Student: The target is glyoxalase from Hymenobacter: MFFKSFSFLQPTLMPVTNSSTARDTALLAMRPLIEGVPAYETPQTVADFLHHTLRPLLKLQNMPLLLTLTDYVHDHHIPLAQRSSTEQQRLLTDLLARNVKLRYTLVGLIAGLFTAAETAFYRQHRPELNRRLIEMATHRLLDQLPALHQ

The starting minibinder is: MELSKAEIRRLFKEAQDKVVELIRNSEGFSPEGFEAGIQEIYEEAYQKLKPHGITKEDLYSFLRNGD

Predicted structure:
């Protein structure tokens, strides 16, 4: 008779995840649409993660990524001016490959916006995903070399 | 006699090239060690330019802006 009423039973062993679910919903809603990227699904492979998680987040965080690099270049007087586009690309590639402080900052700008499921997947594949994240961020930043001179 | 603008630009370019080479060879450097190395290169260039009236800010402005 009261089966519908006992559906209000308290979740003794299950934490309230409503705020976590609400955060994940908001995080996904912020992401730009990428042509050819299907609707969000929990990542099953590294390739899924690159295309469904990293690409949208790198696009979302484009300005923070660019400003972080621009500020570093300015603050440390990295000599980009008077160099060809090829030399600038080589210099920035070397800088981003070798500067641990800058790399950790860029990773944080992206990883801080993962959903709970994405964080769990990331933690299982961290060395590879960090490497791929930096490679993809580097490529994105190099495509914007004129903006770095402004 | 005073250094010409061309000679001043050469000394700036020399310092810039040293920083580029430092970046290329920086594998294994701590961020602090890397940043100290950049400062040492620019300080060395500044000591060559200082007798000719070039300030540190002139040096840094040139390195940022290319002029």
């Amino acid at each position: 008779m009261f089966f519908k009423s006992f559906s209000f039973l308290q979740p003794t062993l299950m934490p309230v995840t409503n705020s976590s679910t609400a955060r994940d919903t908001a995080l996904l809603a912020m992401r730009p649409l990428i042509e050819g990227v299907p609707a969000y699904e929990t990542p099953q492979t590294v390739a899924d993660f690159l295309h469904h998680t990293l690409r949208p987040l790198l696009k979302l965080q484009n300005m923070p990524l660019l400003l972080t690099l621009t500020d570093y270049v300015h603050d440390h007087h990295i000599p980009l001016a008077q160099r060809s586009s090829t030399e600038q690309q080589r210099l920035l590639t070397d800088l981003l490959a070798r500067n641990v402080k800058l790399r950790y900052t860029l990773v944080g700008l992206i990883a801080g916006l993962f959903t709970a499921a994405e964080t769990a997947f990331y933690r299982q594949h961290r060395p590879e995903l960090n490497r791929r994240l930096i490679e993809m961020a580097t490529h994105r930043l190099l495509d914007q070399l004129p903006a770095l001179h402004q | 006699m005073e250094l010409s603008k061309a000679e001043i630009r050469r000394l700036f370019k020399e310092a810039q090239d040293k920083v580029v080479e430092l970046i290329r060879n920086s594998e294994g450097f701590s961020p602090e060690g890397f940043e100290a190395g950049i400062q040492e290169i620019y300080e060395e260039a500044y000591q060559k330019l200082k007798p000719h009236g070039i300030t540190k800010e002139d040096l840094y402005s040139f390195l940022r802006n290319g002029d």

Tutor: Every structure and binding outcome here comes from computation, not from experiment.

Student: The first mutant changes the binder's valine 19 and arginine 24, both in helix 1, to isoleucine. What happens?

Tutor: Val19 rests on the target's Pro79, while Arg24 makes a backbone hydrogen bond to target Arg98 and lies near the like charge of target Arg90. The mutant is expected to be a weaker binder, so the starting design remains the template. With no reliable placement on the target, neither substitution can be singled out.

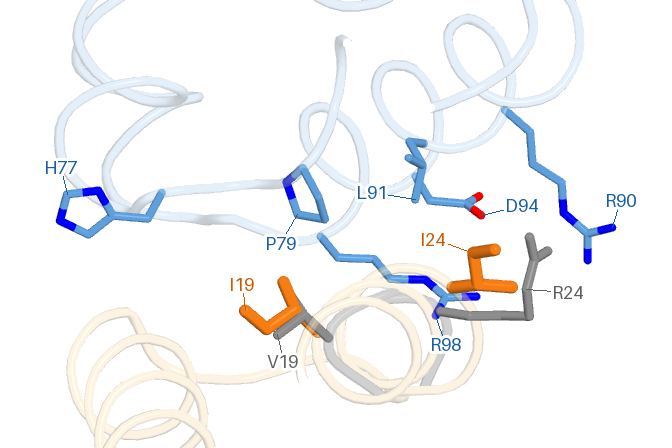
Valine 19 and arginine 24 to isoleucine, with old side chains gray, new ones orange, and target residues including Pro79, Arg90 and Arg98 blue. Only one of the repeated predictions is pictured each time, with dashes for its possible hydrogen bonds; the text counts only contacts that most of the models share.

Student: What about proline 31 to tyrosine with glycine 66 to leucine?

Tutor: Pro31, in helix 2, leans against target Lys101, and the loop residue Gly66 has a backbone hydrogen bond to target Gln82. The pair is predicted to be damaging, and the bound arrangement becomes uncertain. Proline and glycine have unusual backbone preferences, so replacing them may alter the local shape.

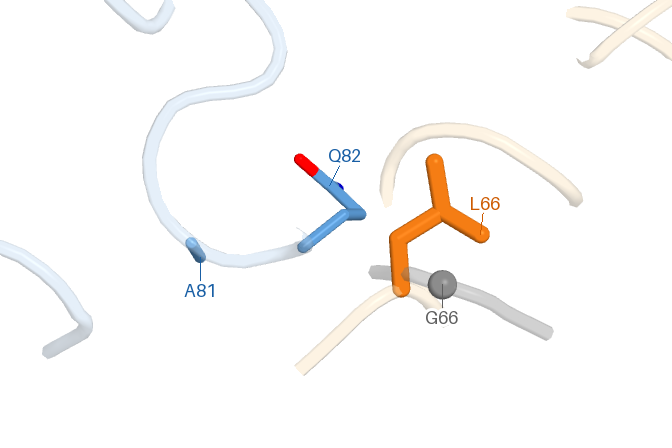
Glycine 66 to leucine, beside target Ala81 and Gln82.

Student: And valine 20 to glutamine with arginine 24 to glutamine?

Tutor: Val20 sits against target Leu91, a helical turn from Arg24 and its bond to target Arg98. A weaker binder is expected. Gln24 keeps that backbone bond, and Gln20 hydrogen-bonds to target Arg83. The binder's Gln16 gains hydrogen bonds too, while its Glu35 loses one to target Tyr72. The new polar contacts may not repay the loss of a nonpolar partner for Leu91.

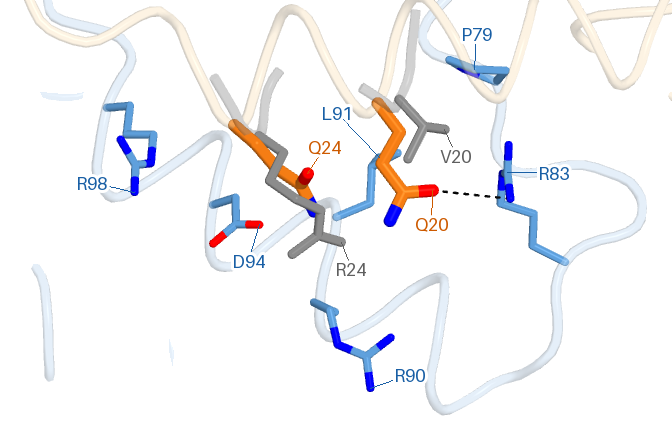
Valine 20 and arginine 24 to glutamine, near target Arg83, Leu91 and Arg98.

Student: How does valine 19 to phenylalanine fare alone?

Tutor: This replaces the small side chain on target Pro79, and it is predicted to be very damaging. No dependable complex emerges, but a plausible inference is that the ring is too bulky for the space beside the proline.

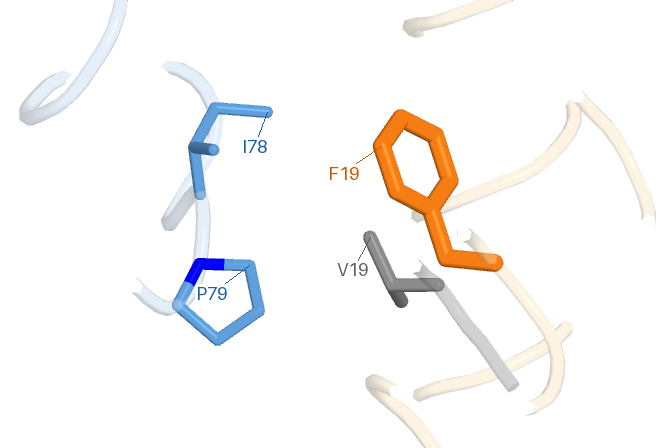
Valine 19 to phenylalanine, overlaid on the template's pose by target Ile78 and Pro79.

Student: Next is aspartate 17 to glutamate with isoleucine 23 to histidine.

Tutor: Both are in helix 1. Asp17 forms a salt bridge with target Arg83, and Ile23 nestles among the target's Ile78, Leu91, Asp94 and Leu95. This mutant is expected to be a much weaker binder, with no clear docking position. A polar ring probably suits that largely hydrophobic patch poorly, though the longer acid could also contribute.

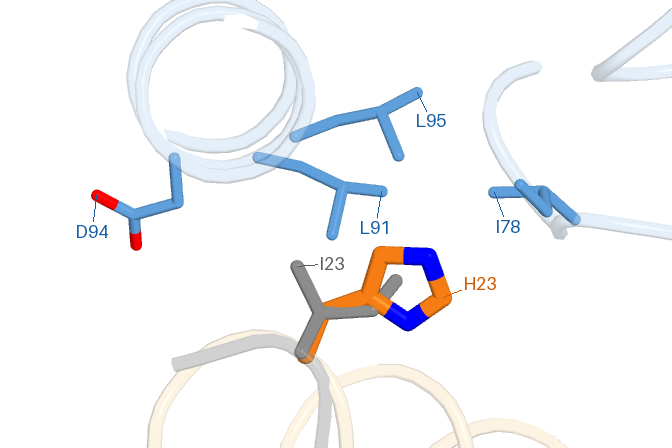
Isoleucine 23 to histidine, among target Ile78, Leu91, Asp94 and Leu95.

Student: What of arginine 24 to lysine with glutamate 35 to valine?

Tutor: Arg24 has its backbone bond to target Arg98. Glu35, in helix 2, hydrogen-bonds to the target's Tyr72 and His76, lies against that histidine, and pairs with target Lys101. The substitutions are predicted to be highly damaging, and the new contacts are unresolved. Lysine keeps its position's charge, so I suspect the valine, which cannot make glutamate's polar interactions.

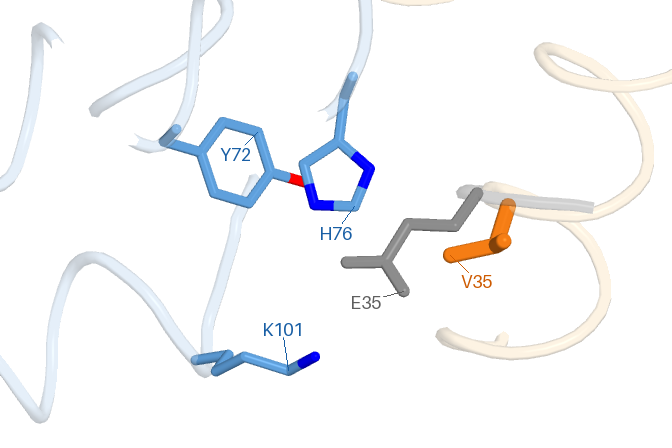
Glutamate 35 to valine, overlaid on the template's pose by target Tyr72, His76 and Lys101.

Student: And tyrosine 42 to valine?

Tutor: Tyr42, in helix 2, lies against target His77 and hydrogen-bonds to its backbone. A far weaker binder is expected from this one substitution. It has no trustworthy bound structure, but valine lacks the reach, ring and hydroxyl that presumably anchor the binder here.

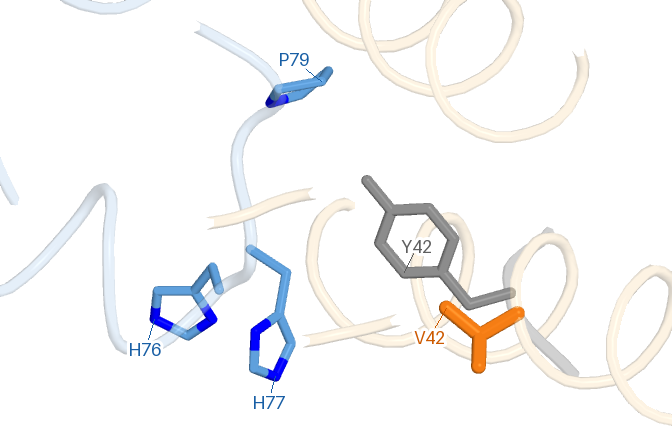
Tyrosine 42 to valine, overlaid on the template's pose by target His76, His77 and Pro79.

Student: Suppose we take arginine 24 to serine and glutamate 35 to phenylalanine.

Tutor: Arg24 meets target Arg98, and Glu35 engages the target's Tyr72, His76 and Lys101. The combination is predicted to be severely damaging and leaves the binder's placement in doubt. Phenylalanine offers the lysine no countercharge, which may matter, although the serine's effect is not separated.

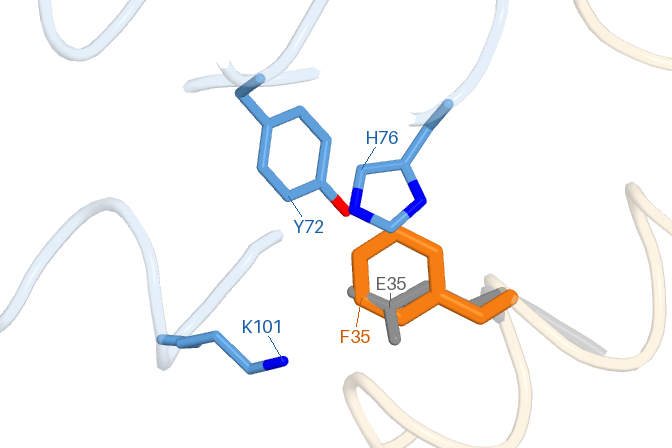
Glutamate 35 to phenylalanine, overlaid on the template's pose by target Tyr72, His76 and Lys101.

Student: What does valine 20 to leucine do?

Tutor: Val20 touches target Leu91. The mutant is expected to be a weaker binder, though with some doubt. Leu20 keeps that contact and also reaches target Pro79, so the contacts alone do not explain a decline.

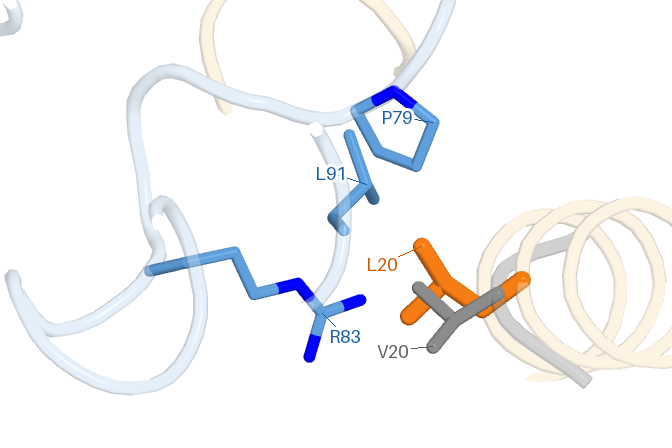
Valine 20 to leucine, with target Pro79, Arg83 and Leu91.

Student: And asparagine 25 to glutamate with glutamate 35 to tryptophan?

Tutor: Asn25, in helix 1, only grazes target Arg98, whereas Glu35 holds the polar links to target Tyr72, His76 and Lys101. This is predicted to be very damaging, with no settled binding mode. Valine, phenylalanine and tryptophan at 35 all accompany large losses, suggesting that the acid matters, though each comes with a second substitution.

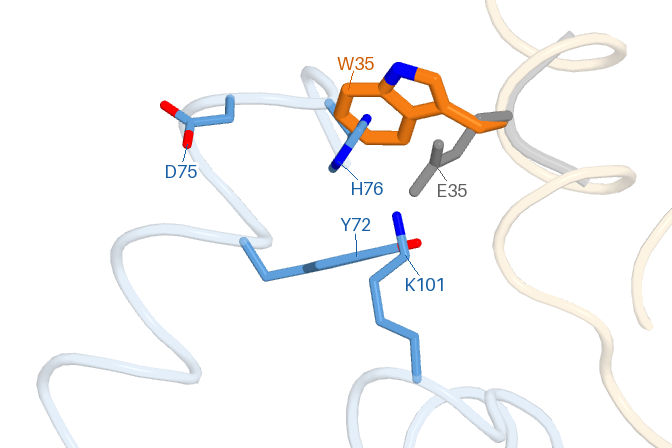
Glutamate 35 to tryptophan, overlaid on the template's pose by target Tyr72, Asp75, His76 and Lys101.

Student: How about arginine 24 to tyrosine with phenylalanine 34 to asparagine?

Tutor: Arg24 lies by the target's Arg90 and Arg98, and Phe34, in helix 2, contacts target Tyr72 and Leu95. The pair is predicted to be tolerated, about level with the template, which stays. Tyr24 rests on target Leu91 and Asp94 and hydrogen-bonds to the latter, while Asn34 has no lasting contact. The binder shifts, so that target Leu91 meets its Phe29 and no longer its Val20 or Ile23. Gains and losses may cancel.

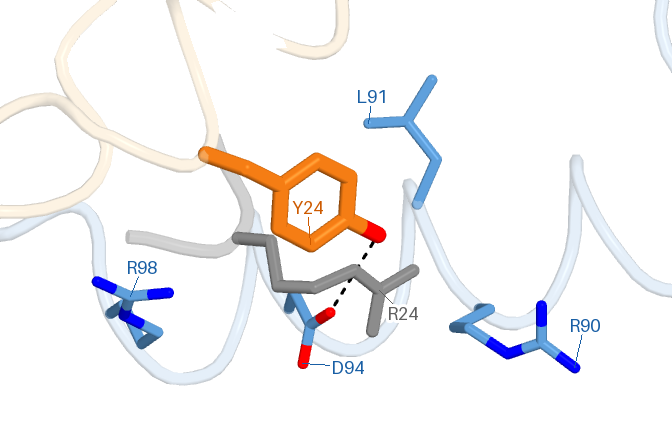
Arginine 24 to tyrosine, with target Arg90, Leu91, Asp94 and Arg98.

Student: What follows from glutamate 27 to glutamine with phenylalanine 29 to methionine?

Tutor: Both lie in the loop between helices 1 and 2. Glu27 just brushes target Arg98, and Phe29 has no consistent target contact. The mutant is expected to be a much stronger binder and becomes the template. Gln27 settles against Arg98, and Met29 lightly touches target Val100. Such modest contacts hardly explain so large a gain, though flexible methionine might let the loop sit better.

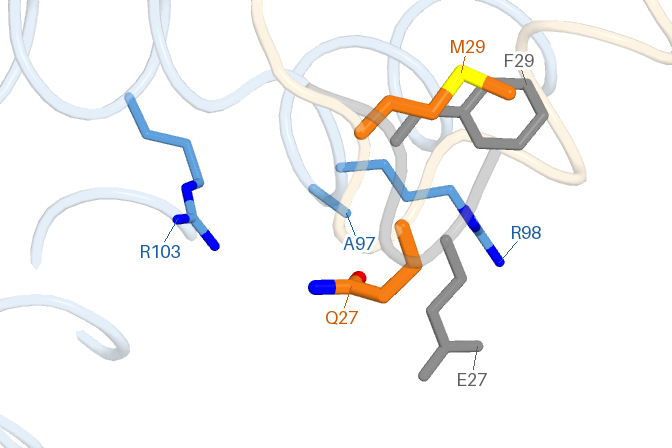
Glutamate 27 to glutamine and phenylalanine 29 to methionine, near target Ala97, Arg98 and Arg103.

Student: On that template, what about glutamine 27 to glutamate with isoleucine 38 to leucine?

Tutor: Gln27 lies on target Arg98, and Ile38, in helix 2, skims target His76 and Ile78. The change is predicted to be advantageous, and both substitutions carry forward. Glu27 stays on Arg98, and Leu38 fits against His76, perhaps helped by its different branching. Binder Pro31 now meets target Val100, binder Tyr42 bonds to the His76 backbone, and binder Arg64 reaches target His74, although the binder's Phe34 and Glu35 lose their respective links to target Leu95 and Tyr72. With glutamate restored, the lead over the start evidently does not require Gln27.

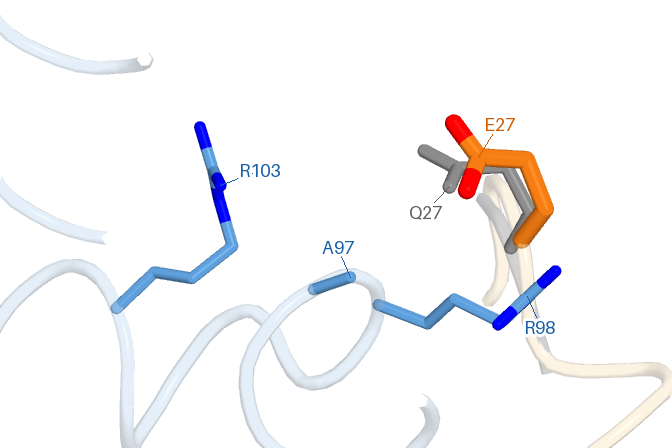
Glutamine 27 to glutamate, near target Ala97, Arg98 and Arg103.

Student: And tyrosine 42 to asparagine with arginine 64 to asparagine?

Tutor: Tyr42 bonds to the backbone of target His76 and touches target His77. Arg64, in helix 3, lies along target His74 and His77, hydrogen-bonding to the latter. A much weaker binder is expected, and no convincing complex forms. Shortening both side chains probably strips support from these histidines.

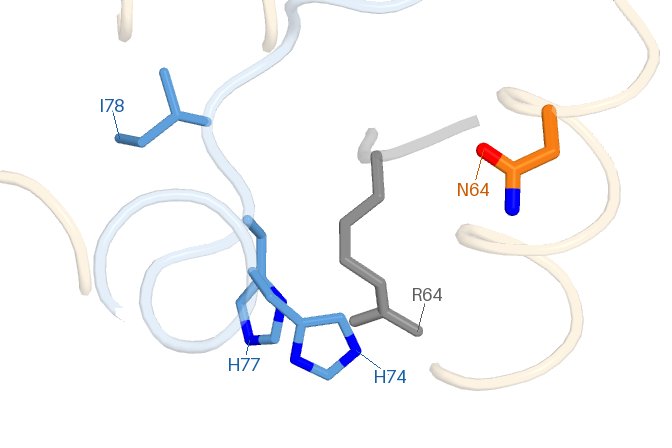
Arginine 64 to asparagine, overlaid on the template's pose by target His74, His77 and Ile78.

Student: What if arginine 64 to asparagine comes with serine 26 to aspartate?

Tutor: The loop's Ser26 scarcely reaches target Arg98, while Arg64 spans target His74 and His77. This too is predicted to be very damaging. Asp26 still only grazes Arg98. Asn64 keeps the His74 contact and the His77 hydrogen bond but no longer lies against His77, and the binder's Glu27 and Pro31 come away from target Arg98 and Val100. Looser packing at either site could be responsible.

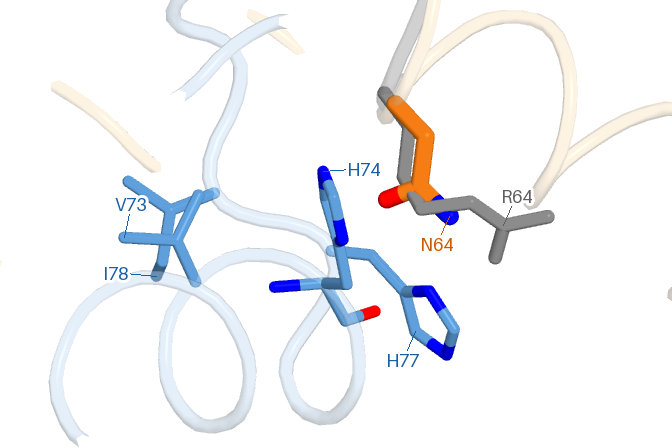
Arginine 64 to asparagine, with target Val73, His74, His77 and Ile78.

Student: How does glutamine 16 to methionine with tyrosine 42 to isoleucine turn out?

Tutor: Gln16, in helix 1, rests on target Pro79, and Tyr42 engages target His76 and His77. The mutant is expected to be a far weaker binder. Met16 keeps Pro79 and adds target Gln82, while Ile42 touches His77 but cannot bond to the His76 backbone. Losing tyrosine is the likelier cause, given the result with valine alone at 42.

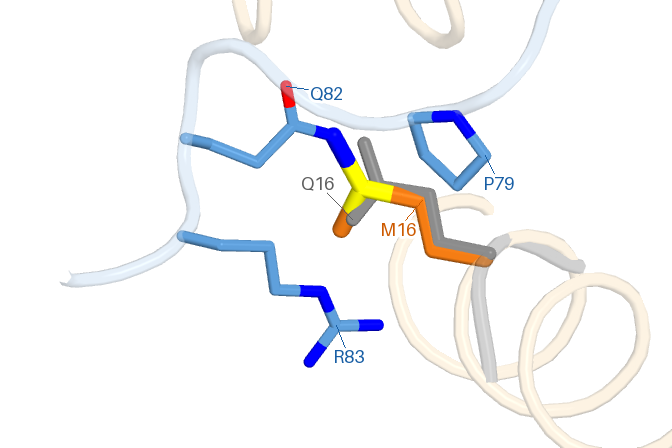
Glutamine 16 to methionine, with target Pro79, Gln82 and Arg83.

Student: And tyrosine 60 to leucine with leucine 63 to glycine?

Tutor: Both helix 3 residues press against target His77. Replacing them is predicted to be highly damaging, leaving no reliable view of the contacts. Smaller side chains may uncover the histidine, and glycine may also destabilize the helix.

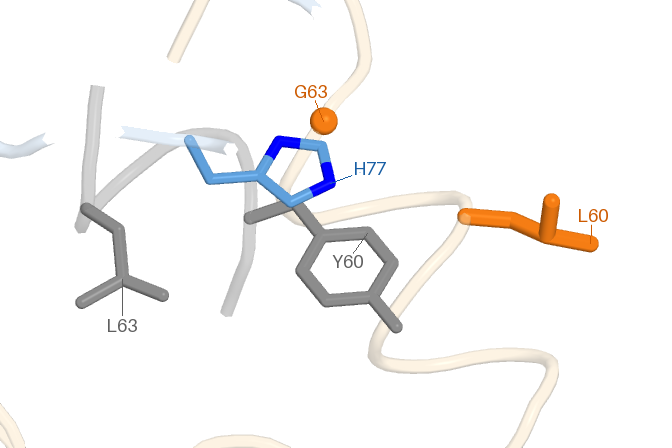
Tyrosine 60 to leucine and leucine 63 to glycine, overlaid on the template's pose by target His77.

Student: What about glutamine 16 to alanine?

Tutor: Gln16 touches target Pro79. The substitution is predicted to be advantageous and joins the template. Ala16 keeps that contact, so a long polar side chain seems unnecessary, and alanine's preference for helices may help.

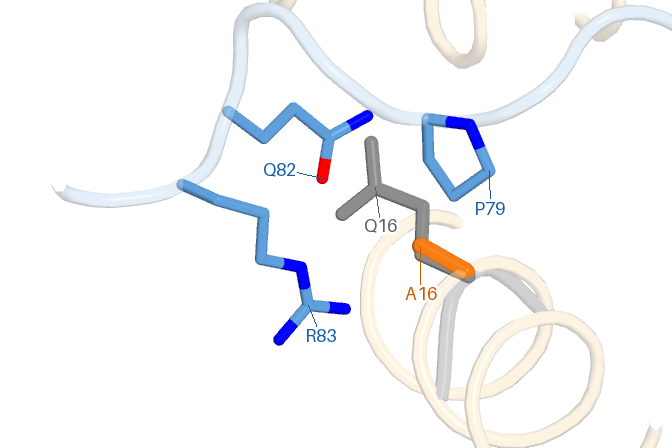
Glutamine 16 to alanine, with target Pro79, Gln82 and Arg83.

Student: Which design ranks highest overall?

Tutor: This one does: MELSKAEIRRLFKEAADKVVELIRNSEGMSPEGFEAGLQEIYEEAYQKLKPHGITKEDLYSFLRNGD

It carries glutamine 16 to alanine, phenylalanine 29 to methionine and isoleucine 38 to leucine. Its interface is confidently modelled, and it is expected to be a much stronger binder than the start.

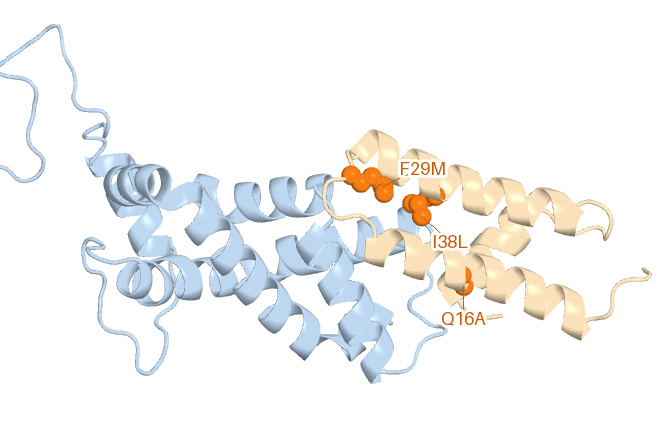
The whole final complex, with the target pale blue, the binder pale orange and side chains that differ from the start as orange spheres.

Student: So what does this target want from a binder?

Tutor: On helix 1, the predictions favor compact nonpolar side chains: Ala16 and Val19 on target Pro79, Val20 on target Leu91, and Ile23 among target Ile78, Leu91 and Leu95. They favor keeping acids at binder positions 17 and 35, opposite target Arg83 and Lys101. Around the target's His74, His76 and His77, they favor the binder's Leu38, Tyr60, Leu63, Arg64 and, most clearly, Tyr42, whose ring lies on His77 while it hydrogen-bonds to the target backbone. Met29 in the binder's loop accompanies the largest gain, though it is never tested alone.

The predictions disfavor a bulky ring at binder position 19, a smaller residue at 42 and probably leucine at 20. On the less direct evidence of paired substitutions, they also disfavor polar residues at 20 or 23, hydrophobic ones at 35, and shorter side chains at 60, 63 and 64.